Designing a nanobody against a Streptomyces carrier domain

How does a binder cover an oily patch while also satisfying the charged and polar groups around it? That is the problem posed by this largely helical site on a carrier domain-containing protein from Streptomyces. Nothing here has been tested at the bench: the structures and the effects on binding all come from computation.

Target sequence: MTTGPLTGGTTEAGTTAADAAGPYPARIAELWSAALGTPVTAAGHDFFADGGDSFQAALATATVRREWGLEITVQLLIDHPVLREYAERVARLVDER

Starting nanobody: QVQLVESGGGLVQAGGSLRLSCAASGRTSSIDYLAWFRQAPGKEREFVAAVSRGGKTYYADSVKGRFTISRDNAKNTVFLQMNSLKPEDTAVYYCAAFVLYISGGPLDVDIYWGQGTQVTVSS

Backbone model:
């Protein structure tokens, strides 16, 4: 099973240290950073442990929803508040479309 | 279910000030946050400021200290006072209403958008 790159269905190819975060974790980290107003760089980053609140969660959710055209809710972030786990869930939802 | 009408945009010299207003109508009792976003040509729409029903404020780093958001809950109106304007603040400014709900399902948000008002800051 491949996690799709943005342009096609090939095996995910991120094999260098610079590619360790992959397309979804890196982009979601940027979107979370904007919503929280603080840098999010680690795959283990917990959205709420750094003081994220319900507005910031709603903002992050709306931004992720728009980025990938998903029908996600704020509850997804509440259920999977760690960046790596959230990104894995988003990737599955994109694949299931 | 919520309609938003912005006003107050225009042309202003760098260093000047503008005050934006946004009037909400419809099912306004459900609004948890009123917010301003902006979108410059060729850029993504970005968050500017928000205020909760209870008065808690949020600001993007790029506007902190220059912009002030305020809300009149009785009139369902949000204001954005923009001081020390820079050419980089040139954008269409959008009012948004965030409605959070959990009615028997997962926690979610509906966001209602205004039509936008142009702010142009000349150097």
């Amino acid at each position: 099973m491949t996690t799709g790159p943005l342009t096609g269905g090939t095996t995910e190819a991120g094999t260098t240290a610079a590619d360790a975060a992959g397309p979804y974790p890196a982009r979601i980290a940027e979107l979370w950073s904007a919503a929280l107003g603080t840098p999010v760089t680690a795959a283990g980053h917990d959205f709420f442990a750094d003081g994220g609140d319900s507005f910031q969660a709603a903002l992050a959710t709306a931004t992720v929803r728009r980025e990938w055209g998903l029908e996600i809710t704020v509850q997804l972030l509440i259920d999977h508040p760690v960046l790596r786990e959230y990104a894995e869930r988003v990737a599955r939802l994109v694949d299931e479309r | 279910q919520v309609q938003l009408v912005e006003s107050g945009g225009g042309l202003v010299q760098a260093g000047g000030s503008l005050r934006l207003s946004c009037a909400a109508s419809g099912r306004t009792s459900s609004i948890d946050y009123l917010a301003w976003f902006r979108q410059a040509p060729g850029k993504e729409r970005e968050f500017v400021a928000a205020v909760s029903r209870g008065g808690k404020t949020y600001y993007a780093d790029s506007v902190k200290g220059r912009f002030t958001i305020s809300r009149d809950n009785a009139k369902n109106t949000v204001f954005l006072q923009m001081n020390s304007l820079k050419p980089e603040d040139t954008a269409v400014y959008y009012c948004a209403a965030f409605v959070l709900y959990i009615s028997g399902g997962p926690l979610d948000v509906d966001i209602y958008w205004g039509q936008g008002t142009q702010v142009t800051v000349s150097s």

Residues are numbered sequentially along each chain, not by an antibody scheme. Every change is made in the nanobody, and each round is compared with the baseline, the best design up to that point.

1. Is Y33F/Y58H favourable or unfavourable for binding? Prediction: neither; it looks about neutral, and the baseline stays. In CDR1, Phe33 gives up the tyrosine's hydrogen bond to target Ser54 but rests against Ser54 and Phe55. In CDR2, His58 keeps the hydrogen bond to target Asp53 and still touches Phe55 and Gln56. Retaining aromatic rings at both positions may be why the pair is tolerated.

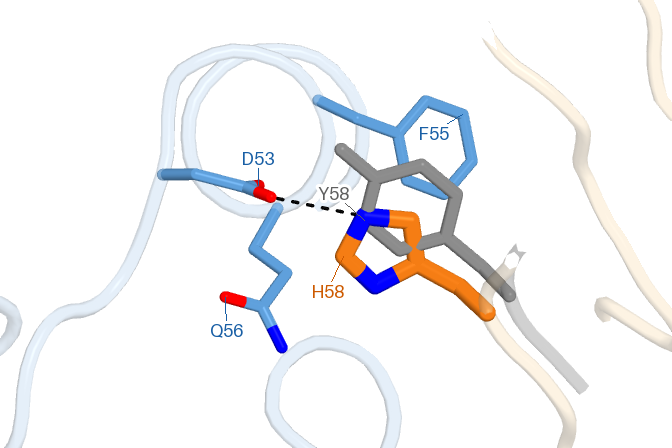
Y58H beside target Asp53, Phe55 and Gln56, with the old side chain in gray, the new one in orange and target residues in blue. The close-ups each come from a single predicted structure, whose polar contacts are dashed; only those that persist from model to model count as bonds in the text.

2. Does the Y33L/L107A variant bind less well than the baseline? Prediction: yes, less well, so it is dropped. Leu33 touches target Phe55 and Leu59 but cannot hydrogen-bond to Ser54. In CDR3, Ala107 keeps the backbone bonds to target Val74 and Gln75 but loses the leucine's side-chain contact with Val74 and Ile78. Other contacts shift too, and binder Phe47 and Ala50 leave target Phe55. Either change could be responsible.

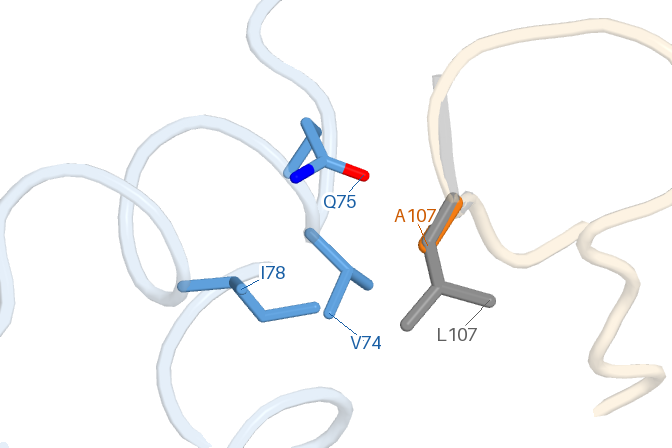
L107A with target Val74, Gln75 and Ile78.

3. Would Y58W make the binder better? Prediction: probably not; it looks worse, and Tyr58 stays. Like tyrosine, tryptophan hydrogen-bonds to target Asp53 and lies against Asp53, Phe55 and Gln56. The contacts therefore do not explain the loss.

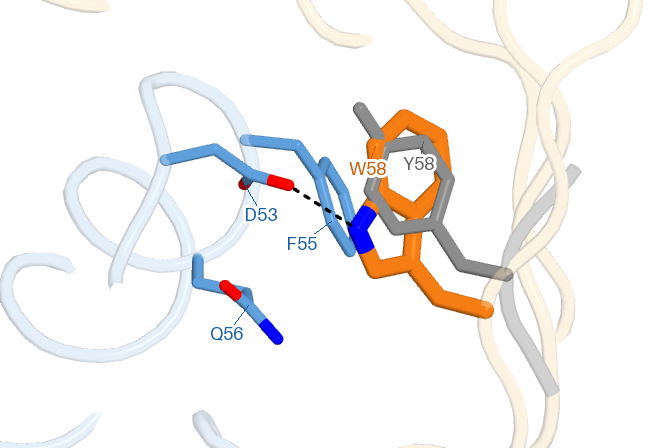
Y58W with target Asp53, Phe55 and Gln56.

4. How does D108R affect recognition of the target? Prediction: recognition suffers badly, and the change is discarded. In CDR3, Asp108 forms a salt bridge with target Arg65 and touches Thr73. The arginine variant cannot be placed reliably on the target, plausibly because an attraction to Arg65 becomes a repulsion between positive charges.

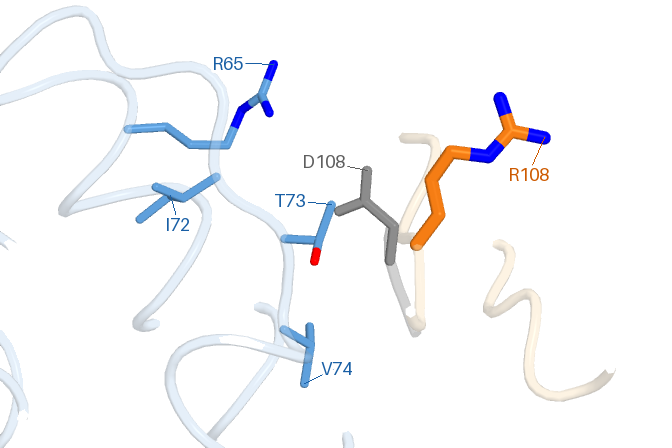
D108R with target Arg65, Ile72, Thr73 and Val74.

5. Is the P106H variant expected to keep, gain or lose binding? Prediction: it is likely to gain, and it becomes the baseline. Pro106 in CDR3 touches target Thr73 and Gln75, whereas histidine touches only Gln75, so added contact is not the explanation. Removing proline's rigid ring may let the neighbouring backbone settle more comfortably against the target.

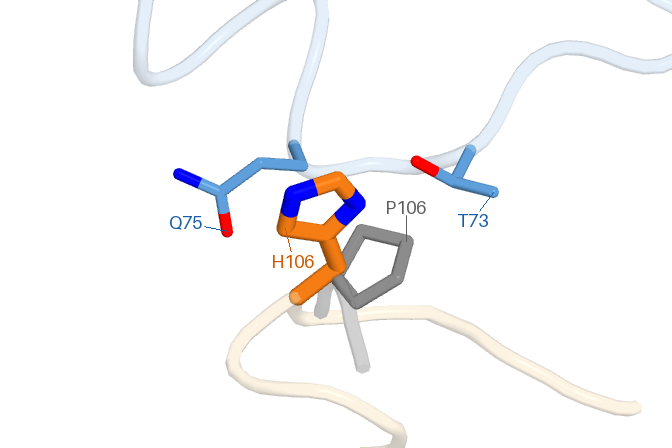
P106H with target Thr73 and Gln75.

6. What does L107F/D108N do to affinity? Prediction: it raises it, and both changes join His106 in the baseline. Phe107 preserves the backbone bonds to target Val74 and Gln75 and the contact with Val74 and Ile78, and also reaches Ser54. Asn108 trades the salt bridge to target Arg65 for a hydrogen bond and stays against Thr73. Binder Leu100 now meets Ser54 as well. The larger ring may fill the space better, but neither change is tested alone, so the credit belongs to the pair.

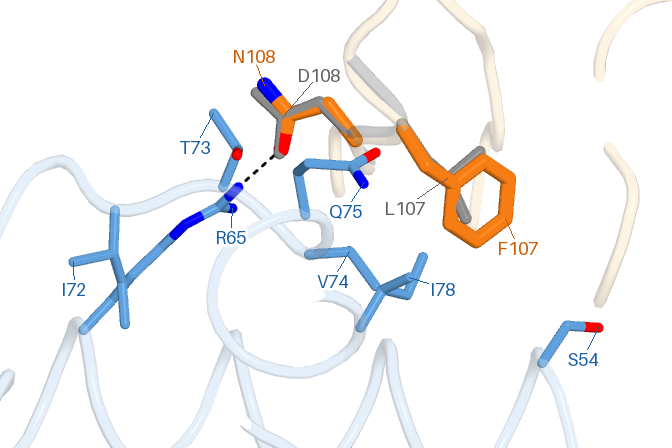
L107F/D108N with target Ser54, Arg65, Thr73, Val74, Gln75 and Ile78.

7. Is Y58N/F98Y favourable or unfavourable for binding? Prediction: strongly unfavourable, so neither change is kept. No dependable binding arrangement emerges. Asparagine removes the ring that lies along target Asp53, Phe55 and Gln56. Tyrosine adds a polar hydroxyl to CDR3's Phe98, which sits against the nonpolar target residues Phe55, Ala58 and Leu59. Either could be costly, and this round cannot separate them.

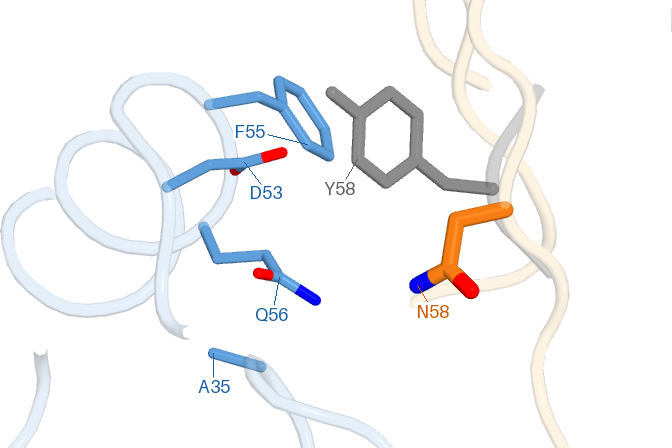
Y58N, with the variant laid onto the earlier design's pose, beside target Asp53, Phe55 and Gln56.

8. Does the V109F variant bind less well than the baseline? Prediction: yes, less well, and Val109 stays. This CDR3 valine touches target Ala58 and Val74 while its backbone hydrogen-bonds to Arg65. Phenylalanine extends the contact to Thr61, Ala62 and Arg65, but the hydrogen bond disappears. The bulky ring may push the backbone out of position, so touching more of the target need not help.

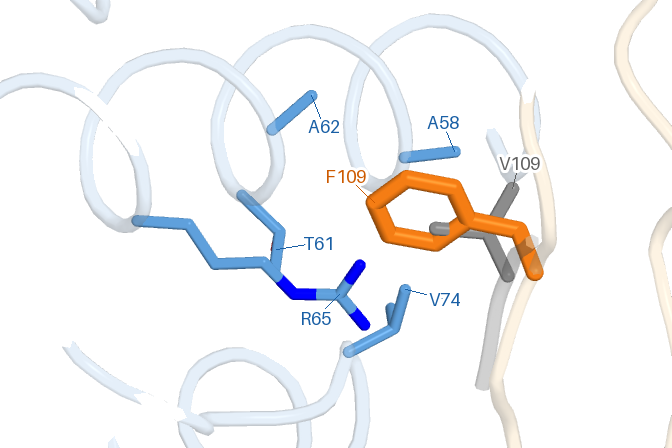
V109F with target Ala58, Thr61, Ala62, Arg65 and Val74.

9. Would N108L make the binder better? Prediction: probably not; it looks far worse and is set aside. Leucine still touches target Thr73 but has no polar group to offer Arg65. Elsewhere, binder Glu44 loses its salt bridge to target Arg27, binder Phe98 leaves Leu59, and binder Phe107 loses its backbone bond to Val74. Together with round 4, this suggests that position 108 needs an oxygen able to accept a hydrogen bond from Arg65.

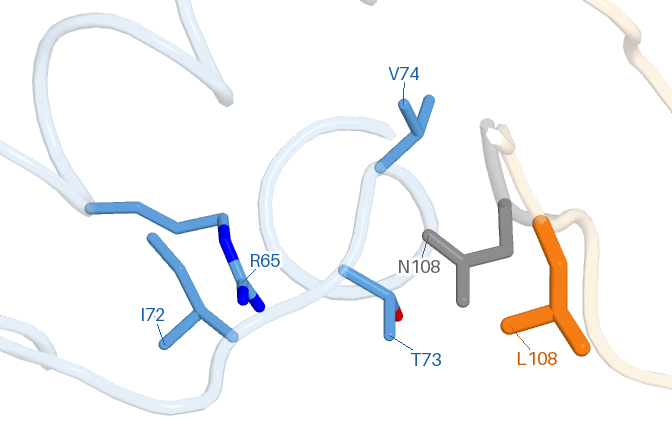
N108L with target Arg65, Ile72, Thr73 and Val74.

10. How does Y58T affect recognition of the target? Prediction: recognition suffers greatly, so Tyr58 remains. Threonine makes no consistent contact, giving up the hydrogen bond to target Asp53 and the packing along Asp53, Phe55 and Gln56. Binder Phe107 also slips away from target Ser54. Threonine has a hydroxyl, but apparently on too short a side chain to stand in for tyrosine.

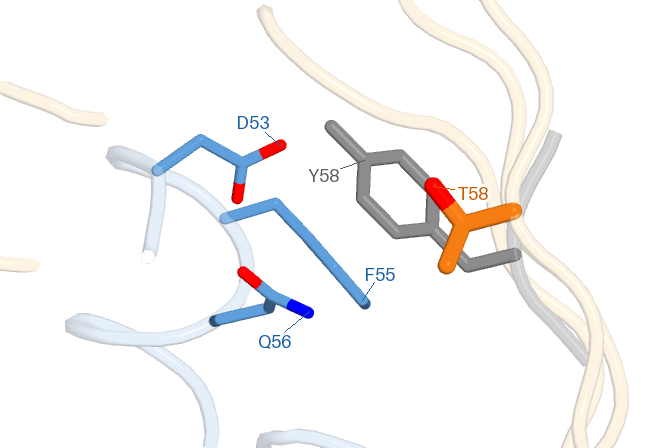
Y58T with target Asp53, Phe55 and Gln56.

11. Is the F98L variant expected to keep, gain or lose binding? Prediction: it is likely to lose a great deal, and Phe98 is retained. The phenylalanine covers target Phe55, Ala58 and Leu59, and with leucine there the position of the nanobody becomes uncertain. Both side chains are hydrophobic, so the ring's size and flat shape probably matter.

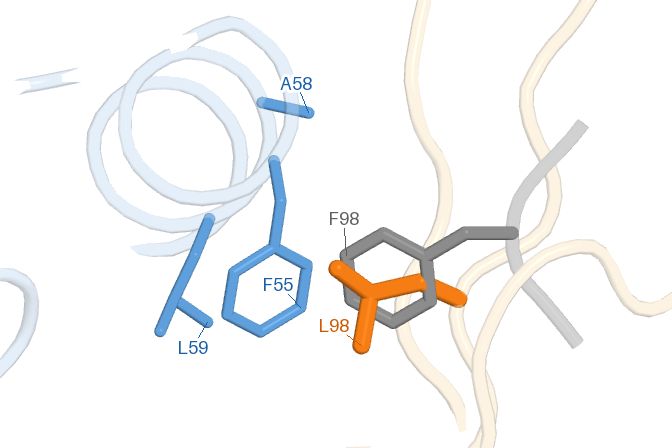
F98L with target Phe55, Ala58 and Leu59.

12. What does Y33V do to affinity? Prediction: it lowers it, and the baseline stands. Valine still touches target Phe55 but loses the hydrogen bond to Ser54. The same distant contacts vanish as in round 9, those with target Arg27, Leu59 and Val74. Since Phe33 also lacks the hydrogen bond and is tolerated alongside His58 in round 1, the missing ring may matter more than the missing hydroxyl.

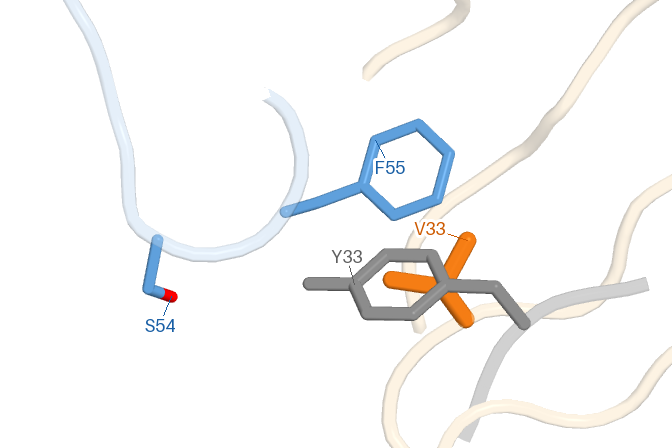
Y33V with target Ser54 and Phe55.

13. Is Y33K favourable or unfavourable for binding? Prediction: very unfavourable, and it is not adopted. Tyrosine's contacts with target Ser54 and Phe55 give way to a complex too uncertain to interpret. A flexible, charged side chain is probably a poor substitute for a ring beside the nonpolar face of Phe55.

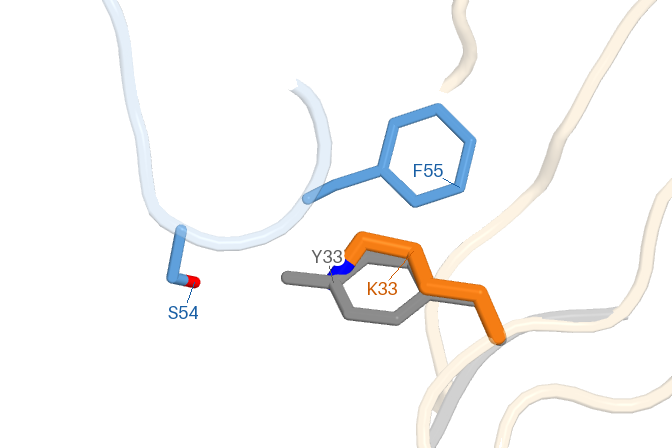
Y33K, with the variant laid onto the earlier design's pose, beside target Ser54 and Phe55.

14. Does the Y33R variant bind less well than the baseline? Prediction: yes, much less well, so Tyr33 stays. Arginine has a flat end group and can donate hydrogen bonds, so in principle it could serve both target Phe55 and Ser54. Yet no trustworthy complex results. As with lysine, the cost of burying a positive charge is a likely reason.

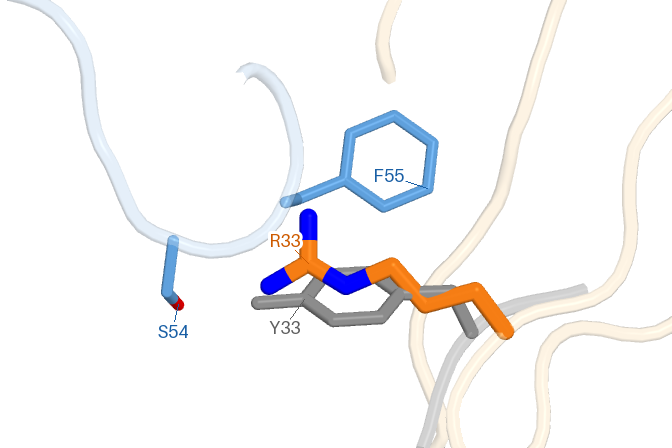
Y33R with target Ser54 and Phe55.

15. Would L100N make the binder better? Prediction: probably not; it looks much worse and is left behind. Leu100 in CDR3 rests against target Ser54, and the asparagine variant finds no convincing fit. A polar amide might seem a natural partner for serine, but the leucine may be supplying close packing or supporting the loop's shape.

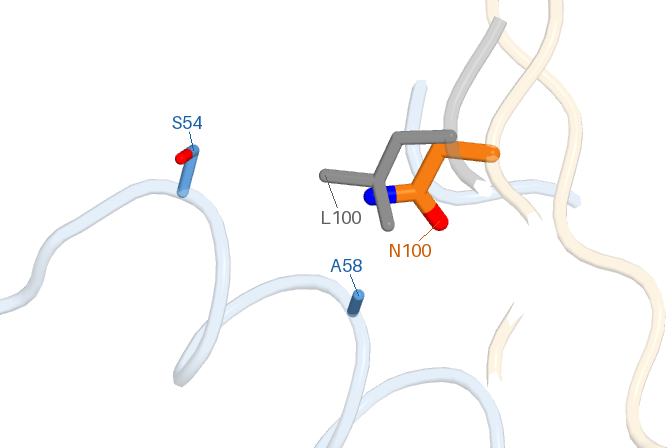
L100N with target Ser54 and Ala58.

16. How does L100I affect recognition of the target? Prediction: recognition suffers severely, and Leu100 is kept. Isoleucine only grazes target Ser54. Binder Phe98 loses target Leu59, and binder Phe107 loses its backbone-to-backbone bonds with Val74 and Gln75. Isoleucine is as large and oily as leucine but branches nearer the backbone, which suggests that CDR3 depends on the exact shape here.

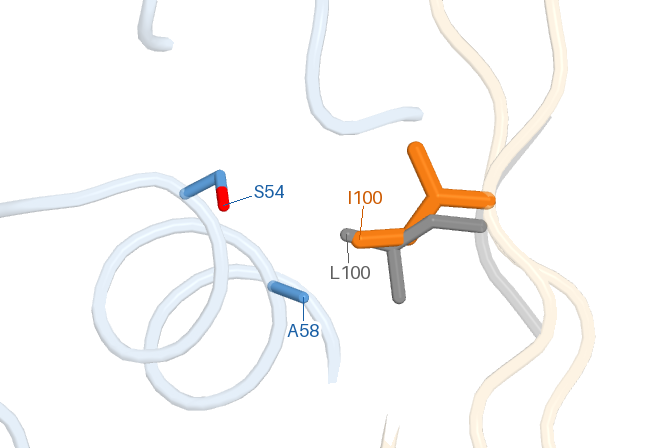
L100I with target Ser54 and Ala58.

17. Is the H106I variant expected to keep, gain or lose binding? Prediction: it is likely to gain, and it becomes the baseline. Isoleucine holds on to target Gln75 and restores the contact with Thr73 that histidine lacks. It may combine proline's nonpolar contact with a less constrained backbone, which would fit the order of all three residues tried here.

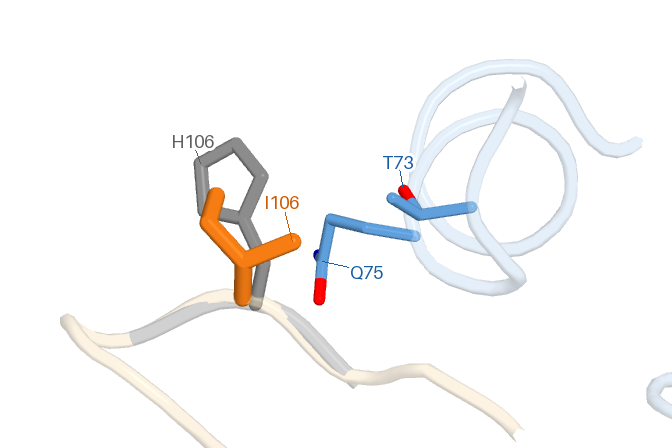
H106I with target Thr73 and Gln75.

The best design overall is the one from round 17, carrying P106I/L107F/D108N. It is predicted to bind far better than the starting nanobody, and its interface is modelled with confidence.

Final nanobody: QVQLVESGGGLVQAGGSLRLSCAASGRTSSIDYLAWFRQAPGKEREFVAAVSRGGKTYYADSVKGRFTISRDNAKNTVFLQMNSLKPEDTAVYYCAAFVLYISGGIFNVDIYWGQGTQVTVSS

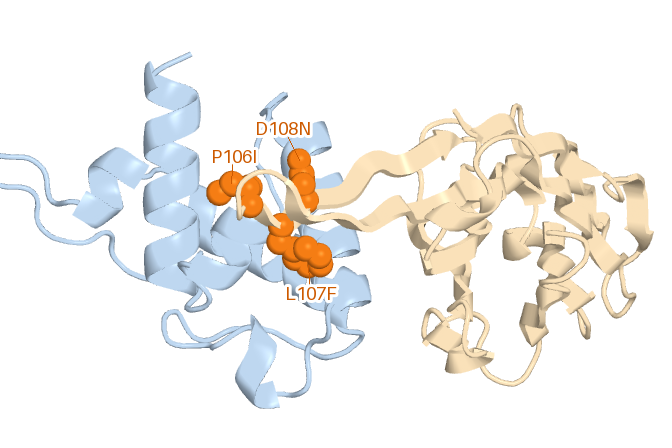
The whole final complex, with the target in pale blue, the binder in pale orange and the side chains that differ from the start as orange spheres.

What does this target want from a binder? The predictions favour an aromatic enclosure around target Phe55, built from binder Tyr33, Tyr58 and Phe98. Position 33 does best with an uncharged ring, position 58 with a medium-sized ring that can hydrogen-bond to target Asp53, and position 98 with phenylalanine. Binder Phe37, Phe47 and Ala50 add to the cover over target Phe55 and Leu59, while binder Glu44 and Lys56 pair with target Arg27 and Asp53, though none of these is varied.

Along CDR3, the predictions favour leucine at 100 and isoleucine at 106. They also favour a large hydrophobic side chain at 107, whose backbone bonds to target Val74 and Gln75, a hydrogen-bond acceptor at 108 for target Arg65, and a compact valine at 109. They count against positive charge at 33 or 108, small aliphatic replacements for the rings, extra bulk at 58 or 109, an oily residue at 108, and even a modest change of shape at 100.